Side-chain changes in a minibinder against an IS3 family transposase

Target, a bacterial IS3 family transposase: MGVGRFIPWLGVTASKFYDWRQRYGCVNEHNGWVPRDFWLEPWEKEAIIEFHLKNPLEGYRRLTFMMLDADVVAVSPASVWRVLKKAGLLSRWKSKLSRKGTGFEQPLQPHQHWHIDVSYINLCGTFYYLCSVLDGFSRFLVHWDLRESMREADVEVILQRAKEKYPEAKPRIISDNGPQFIARDFKEFIRISGMTHVRTSPYYPQSNGKIERWHKSLKSECIRPGTPLSLEDARRLVEGYVAHYNNVRLNSATGYITPKDVLAGRQQEIHTERDRKLEAARQQRQSRRQQAA

Starting binder, 81 residues: MEYKEVYFVLTFKDPDGEIQEFFLVEELDDGVDPEDISADLIVAMALELIEERFGIRGLKFIDVMEMTLEELEEFEEYYNQ

This is the structural model for those sequences.
């Protein structure tokens, strides 16, 4: 894993560096100032470590924005990674964070695309069926249900409940080729309801990946740790997790903004406030460095 | 010691508000101390290289930090997993 591994992004030879140094006006041996994140104060490093210990399952990028939004510390993701690495707190089991986007045409506003899918949950040897309806723009989980069976008629009820929450929505429904979604009655229901339907194909396999990621998060963060013993127990855990997922959990696919906040159109407001906090902290550290000079 | 290559991670925010990270590898001669390198110079070089190579403009600077090669390789592996 070298750098050519020598990271193909940017590379500067000594002669090119010297040419740039001359162009930007520094010809002495010292410019007197370099901002470095190893210049974090001890309290900042301790705050990062303590926050991680209280949130041990969160990756360094999500921790960064959680801390930034909660006014714990204002640092870059690379700074958080290094602090946790030096403290021995990074796990190599960490799954890769997927990049956003699949190449499939993406929605530009809420309720343009709703993803629907059925997943299995095993509770003490009995399979139960989870059906979820996910907004493709915000990643907001619009509606869900967990049932002992999941026939096409059950999926229609679940989708109707989602529609009742947003009665003006006319989304394109995106699904796989499961038996519920190829059924004639489902297609007729979609048509009568004023919606459209798109199923995945071998040529566009990633069109339903958003809801598959939702189901993976639910299983890894809720079902597996919660070990529900019954359908009623599982419904309670899922209900609590959905509230957490929509309203609290920062979503990497939306720039670490909660689905609720994206649905509400608050992205720019949140980014602006984060920028202000980061710049203020950077200026404070720079000022401390200049005082020491 | 070795005055070969120095590695930086630069963190920017793009116009869509997403965090973008770039790695920069610089060769240093004997007379240059990494602590004396101006952050403004590094950022200016990086922005020009990014535009030249990727056509990306409008990045807002957030942070720059030096890494050892070992740290950078580990960070890249972590990032790509």
């Amino acid at each position: 894993m070298g750098v050519g591994r020598f990271i193909p992004w940017l590379g500067v030879t000594a002669s090119k560096f010297y040419d740039w140094r001359q162009r930007y006006g520094c010809v002495n041996e010292h410019n007197g100032w370099v901002p470095r994140d190893f210049w974090l104060e001890p309290w900042e490093k301790e705050a990062i470590i303590e926050f991680h210990l209280k949130n041990p399952l969160e990756g360094y990028r999500r921790l960064t924005f959680m801390m930034l939004d909660a006014d714990v510390v204002a640092v870059s993701p690379a700074s958080v990674w290094r602090v946790l690495k030096k403290a021995g707190l990074l796990s190599r089991w960490k799954s890769k964070l997927s990049r956003k986007g699949t190449g499939f045409e993406q929605p530009l506003q809420p309720h343009q695309h709703w993803h629907i899918d059925v997943s299995y949950i095993n509770l003490c040897g009995t399979f139960y069926y989870l059906c979820s309806v996910l907004d493709g723009f915000s990643r907001f989980l619009v509606h869900w249900d967990l049932r002992e069976s999941m026939r096409e008629a059950d999926v229609e009820v679940i989708l109707q409940r989602a529609k009742e929450k947003y009665p003006e929505a006319k989304p394109r429904i995106i699904s796989d080729n499961g038996p519920q979604f190829i059924a004639r009655d489902f297609k007729e229901f979609i048509r009568i309801s004023g919606m459209t339907h798109v199923r995945t194909s071998p040529y566009y396999p990633q069109s339903n990946g958003k809801i598959e990621r939702w189901h993976k998060s639910l299983k890894s963060e809720c079902i597996r740790p919660g070990t529900p013993l019954s359908l009623e127990d599982a419904r309670r855990l899922v209900e609590g997790y959905v509230a957490h997922y929509n309203n609290v959990r920062l979503n990497s696919a939306t720039g670490y903004i909660t689905p609720k906040d994206v649905l509400a159109g608050r992205q720019q407001e949140i980014h602006t406030e984060r920028d202000r906090k980061l710049e203020a902290a950077r200026q404070q550290r720079q000022s401390r460095r200049q005082q020491a000079a | 010691m070795e005055y070969k290559e120095v590695y930086f991670v630069l963190t920017f925010k793009d116009p869509d508000g997403e965090i973008q990270e770039f790695f920069l590898v610089e060769e240093l001669d004997d007379g240059v101390d990494p602590e004396d390198i101006s952050a403004d110079l590094i950022v200016a070089m990086a922005l020009e290289l990014i535009e030249e190579r990727f056509g990306i403009r409008g990045l807002k600077f957030i942070d720059v930090m030096e890494m050892t090669l070992e740290e950078l390789e580990e960070f890249e592996e972590y990032y790509n997993q």

The site combined a largely nonpolar loop near the target's N terminus (I7 to V12), a helical patch around Y60, A78, W81 and R82, and a C-terminal helix bearing D275 and R282. The binder met it with strands and two helices. All structures and binding outcomes here were computed, and none was measured. Each round altered the template, the best design up to that point.

1. F22V+M65W+L72Y was predicted to be harmful. Binder F22, in the second strand, had lain against target L10, and M65, in the third, against target D37, A78 and R82; L72 had no steady partner. The variant could not be placed reliably. Valine may have offered too little surface, or tryptophan too much bulk.

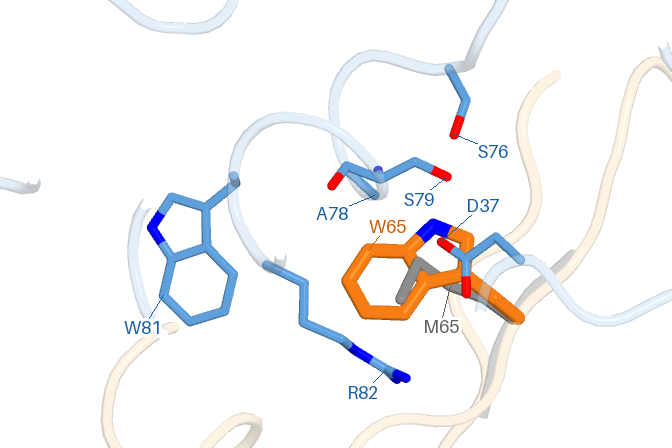
M65W near target D37, A78 and R82, with the variant overlaid on the earlier pose (old side chain gray, new orange, target residues blue). Only one of the repeated predictions is pictured each time, with dashes for its possible hydrogen bonds; the discussion ignores those that don't recur across predictions.

2. G17N+E35I+M67F was expected to enhance affinity and became the template. In the third strand, M67 had touched target W81, whereas phenylalanine also reached A78 and R82, plausibly because a flat ring suits that aromatic and arginine-lined patch. Binder N17 settled against target H271, which glycine had only grazed, while loop residue I35 gave up a salt bridge to target R36. No single change could be credited.

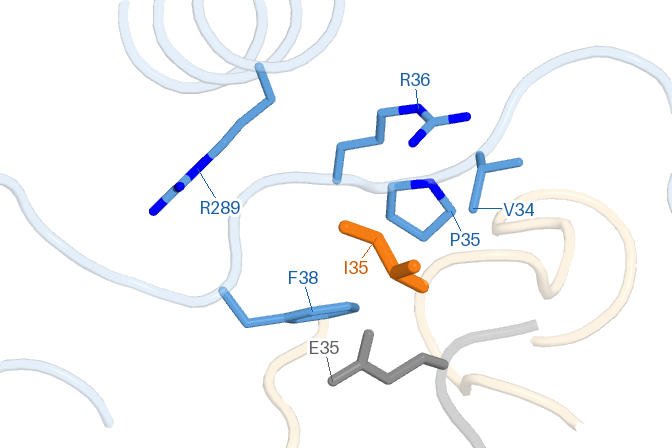
E35I beside target V34, P35 and R36.

3. F23D+M45L+E66Y was predicted to destabilize the complex severely, leaving no dependable pose. In this template, binder F23 and M45 lacked steady target contacts, and E66 bonded to target R82 through its backbone, so the contacts explained little. Aspartate, charged and poorly suited to strands, may have unsettled the second strand.

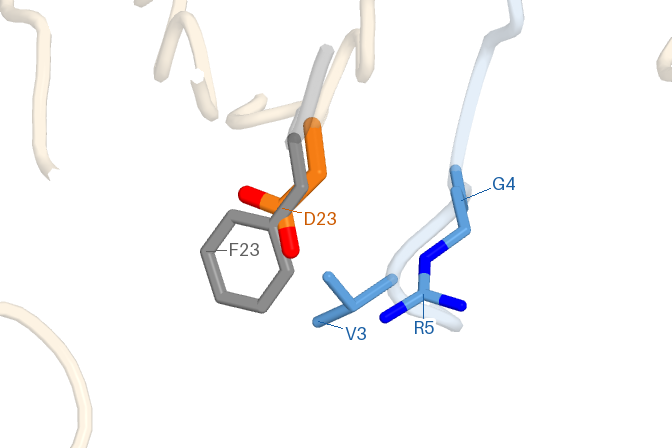
F23D near target V3, G4 and R5, overlaid on the earlier pose.

4. L28F+F61M+E66D came out far behind in the prediction, with its placement uncertain. Binder F61, in the third strand, had rested on target R282, and methionine would remove a possible cation–π interaction. L28 had no steady contact, and aspartate could in principle keep the backbone bond at position 66.

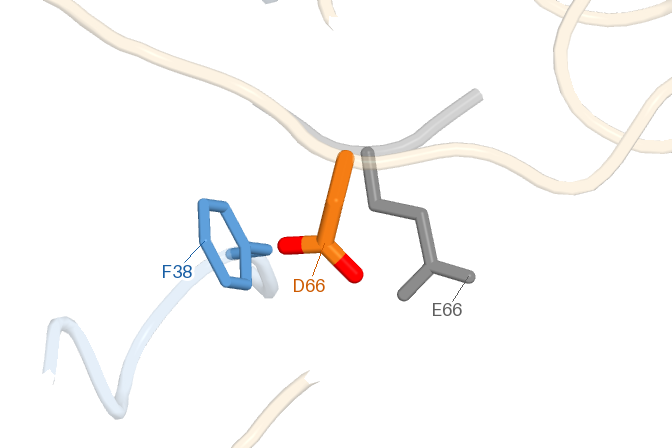
E66D near target F38, overlaid on the earlier pose.

5. L24E+I35L+E74R was expected to reduce affinity sharply, and no reliable pose emerged. Binder E74, in the second helix, had lain on target W81 and paired with K85, so arginine probably turned attraction into repulsion. Binder L24 and I35 had little contact to lose.

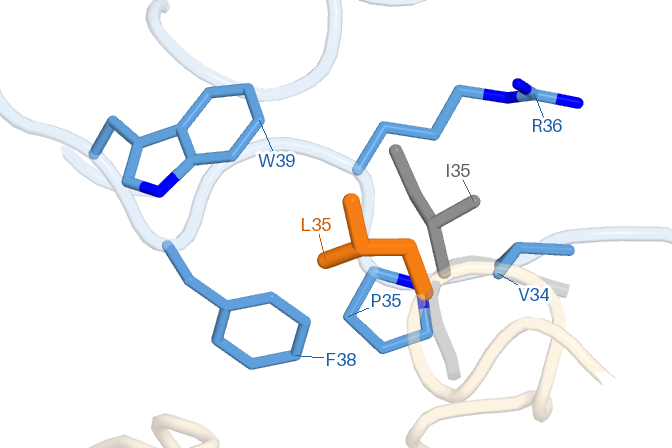
I35L near target V34, P35 and R36, overlaid on the earlier pose.

6. T11D+V25I+F67L was predicted to bind much more weakly, without a trustworthy pose. Leucine removed the ring that had covered target A78, W81 and R82. Binder T11 had only brushed target S76 and P77, though aspartate there might have buried a charge. V25 had no steady partner.

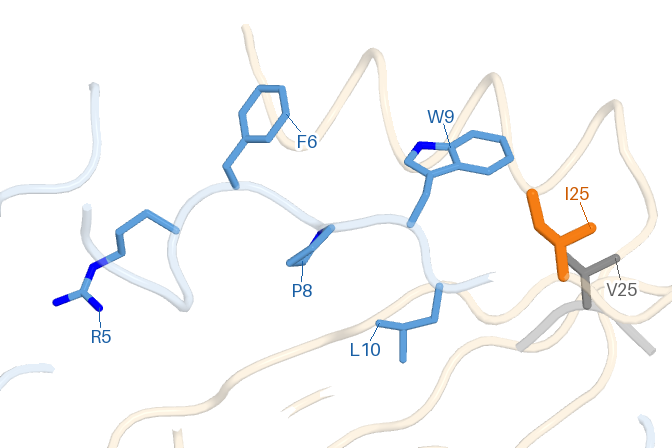
V25I near target P8, W9 and L10.

7. I37A+F67Y+E71D was predicted to be harmless but no improvement, and the template stayed. In a shifted pose, binder Y67 still covered target W81 and R82 and hydrogen-bonded to the A78 backbone. The shorter D71 lost salt bridges to target R82 and K86 and lay against K85 instead, while A37 lost a faint contact with target V34. Gains and losses may have cancelled.

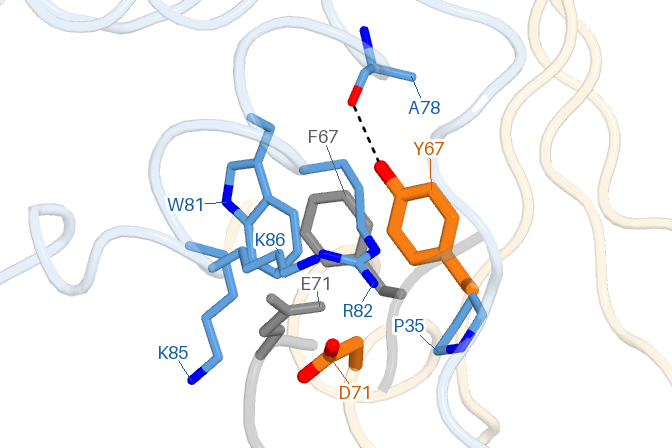
F67Y and E71D among target A78, W81, R82, K85 and K86.

8. E26K+F54Y+Y79N came out ahead in the prediction and was carried forward. Binder K26, in the second strand, lay against target V12 and F17, and Y54, in the first helix, against target P8; neither position had held a steady contact in the template. In the second helix, Y79 had skimmed several residues, whereas the compact amide of N79 hydrogen-bonded to target Y60. Any of these gains could have contributed.

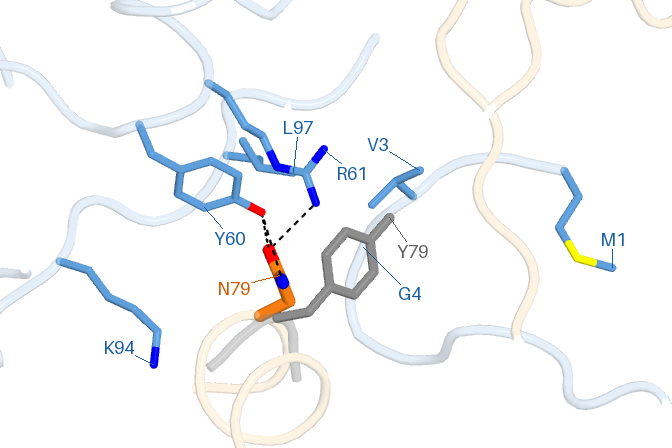
Y79N near target Y60, R61 and K94.

9. F23T+E52Q+R53Y was predicted to be very harmful and gave no credible pose. Binder F23 had by now lain on target I7 and W9, pairing its backbone with P8 and L10, and threonine put a hydroxyl against that nonpolar surface. The first-helix changes removed the charge that paired E52 with target K16, and the R53 side chain that bonded to the backbone of target W9 and G11.

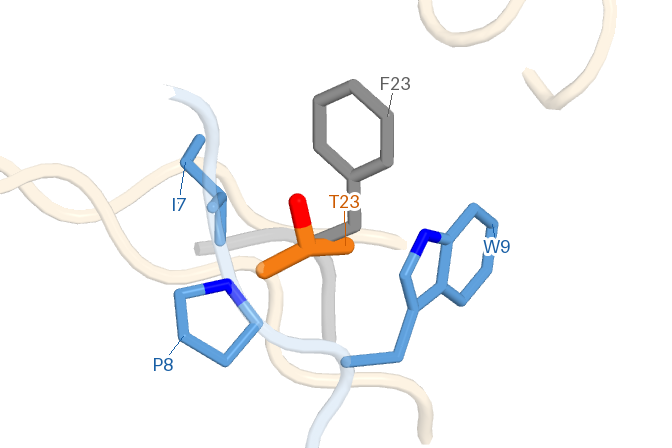
F23T beside target I7, P8 and W9.

10. D29I+P34W+D63L was expected to reduce affinity greatly, and the binder's position was unresolved. Binder D63, in the third strand, had hydrogen-bonded to target S76, which a leucine side chain cannot do. D29 and P34 had only grazed target A14 and R36, respectively, although replacing proline might have altered the binder's loop.

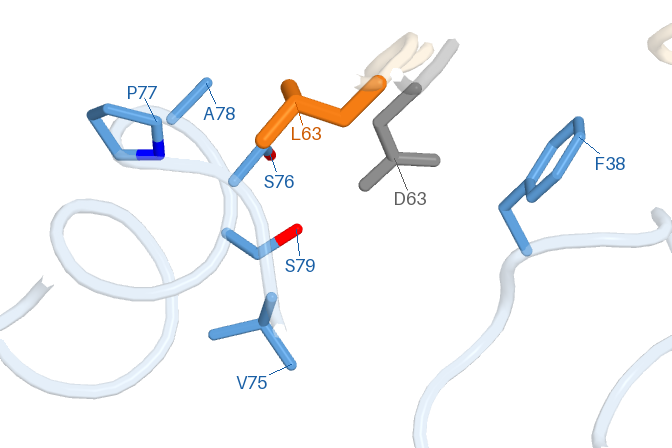
D63L near target S76, A78 and S79, overlaid on the earlier pose.

11. L24H+I35V+I62T was predicted to destabilize the complex strongly, with no reliable placement. Binder L24 had rested on target L10, and I62 on target L278. Polar replacements probably matched these leucines poorly. The loop residue I35 had made only glancing contacts.

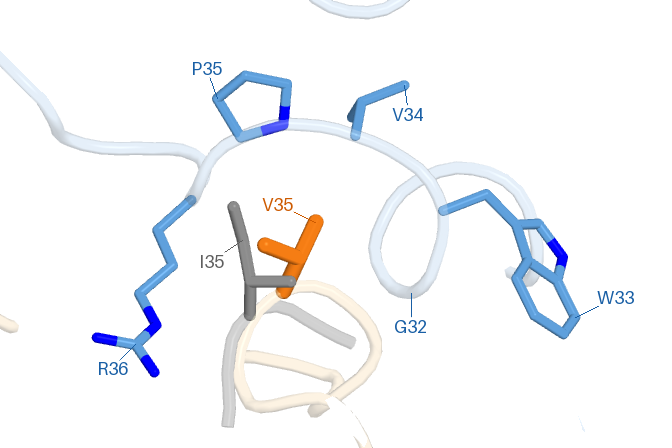
I35V near target G32, V34 and R36, overlaid on the earlier pose.

12. E27S+D63E+E76I came out far behind in the prediction and adopted a different pose. Binder E63 paired with target R61 instead of bonding to S76, and I76 lay on target V3, having lost glutamate's hydrogen bond to W9. Position 27 remained marginal. The new contacts apparently did not compensate for the old arrangement.

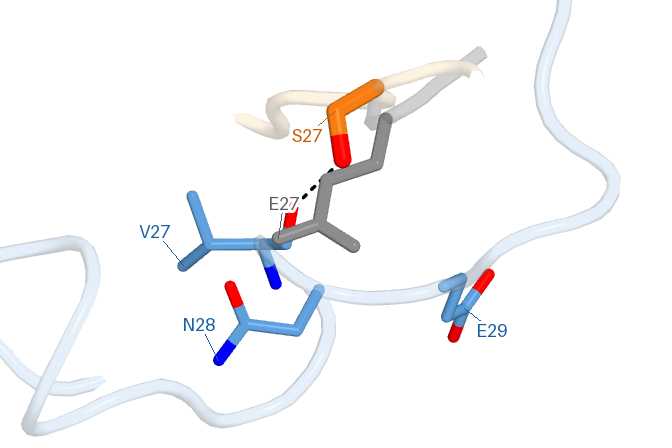
E27S near target V27, N28 and E29, with the old binder overlaid on the new pose.

13. S38P+D63S+Y78W was predicted to bind far more weakly, and its pose was doubtful. Binder Y78, in the second helix, had fitted among target Y60, W81, L90 and K94 and bonded to the S91 backbone; tryptophan is larger and lacks the hydroxyl. Serine at 63 may have been too short to replace aspartate at target S76. Binder S38 had scarcely met the target.

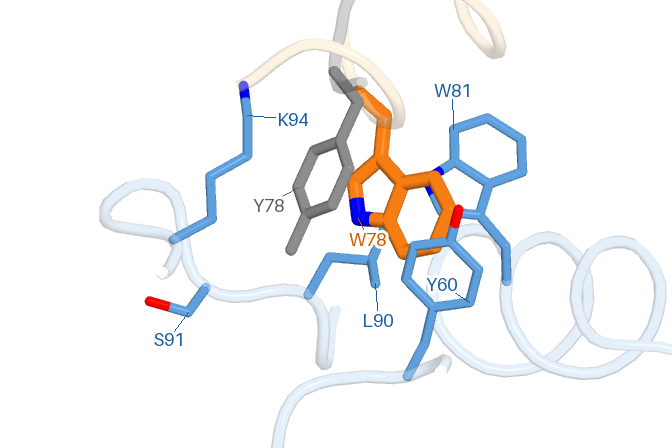
Y78W among target Y60, W81, L90 and K94, overlaid on the earlier pose.

14. E21K+F23L+F67W was expected to reduce affinity steeply, again without a dependable pose. Lysine reversed the charge that had paired binder E21 with target R61. Tryptophan may have crowded target W81 and R82, where F67 had sat, and leucine may have fitted target I7 and W9 less well than F23.

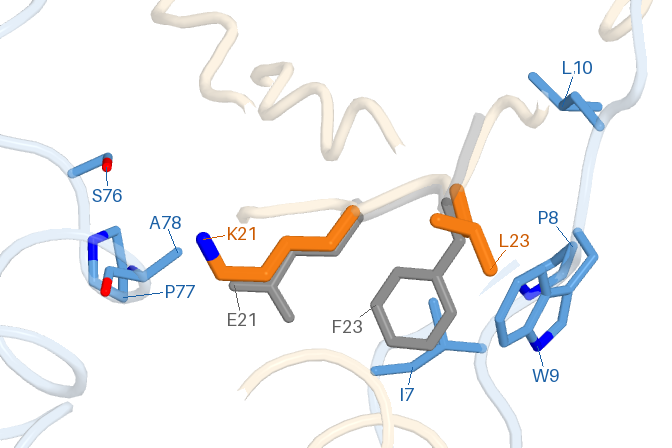
F23L and E21K with target I7, W9, L10 and S76, overlaid on the earlier pose.

15. F23V+K26E+A46V was predicted to be helpful and became the template. Binder V23 kept the contacts with target I7 and W9 and the backbone pairing with P8 and L10, consistent with valine's nonpolar character and preference for strands. The restored E26 touched target F17 and G32, while V46, like alanine, only brushed target L10. The pose shifted, giving binder D40 a salt bridge to target R282 but breaking that between binder E21 and target R61. The benefit could not be assigned to one change.

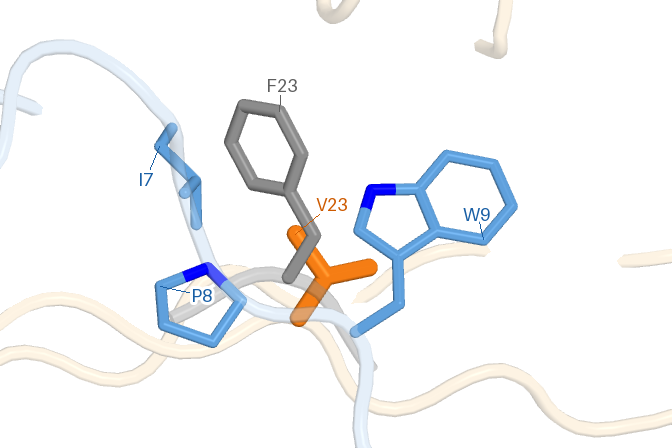
F23V beside target I7, P8 and W9.

The design from round 15 was the best overall. It carried G17N+F23V+E35I+A46V+F54Y+M67F+Y79N, had a confidently modelled interface, and was predicted to bind far more tightly than the starting binder.

Final binder: MEYKEVYFVLTFKDPDNEIQEFVLVEELDDGVDPIDISADLIVAMVLELIEERYGIRGLKFIDVMEFTLEELEEFEEYNNQ

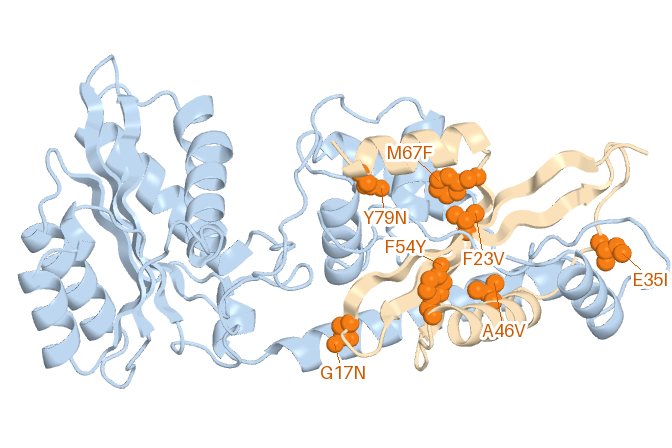
The whole final complex, with the target pale blue, the binder pale orange and side chains differing from the start as orange spheres.

Because changes always came in groups, the preferences at single positions remained inferences. The predictions favored a binder strand paired with target P8 and L10, with nonpolar side chains at binder positions 22 and 23, valine serving at 23. They favored phenylalanine, or possibly tyrosine, at 67 against target W81 and R82, with F75, Y78 and N79 extending the contact to target Y60. Binder F61 and I62 supplied aromatic and aliphatic surfaces for target R282 and L278, and D63 bonded to target S76. Around these, binder E71 and E74 complemented target R82 and K85, while binder K13 and K60 paired with target D275. The predictions argued against designs that put polar groups at 23, 24 or 62, tryptophan at 65, 67 or 78, a replacement for aspartate at 63, or a positive charge at 74.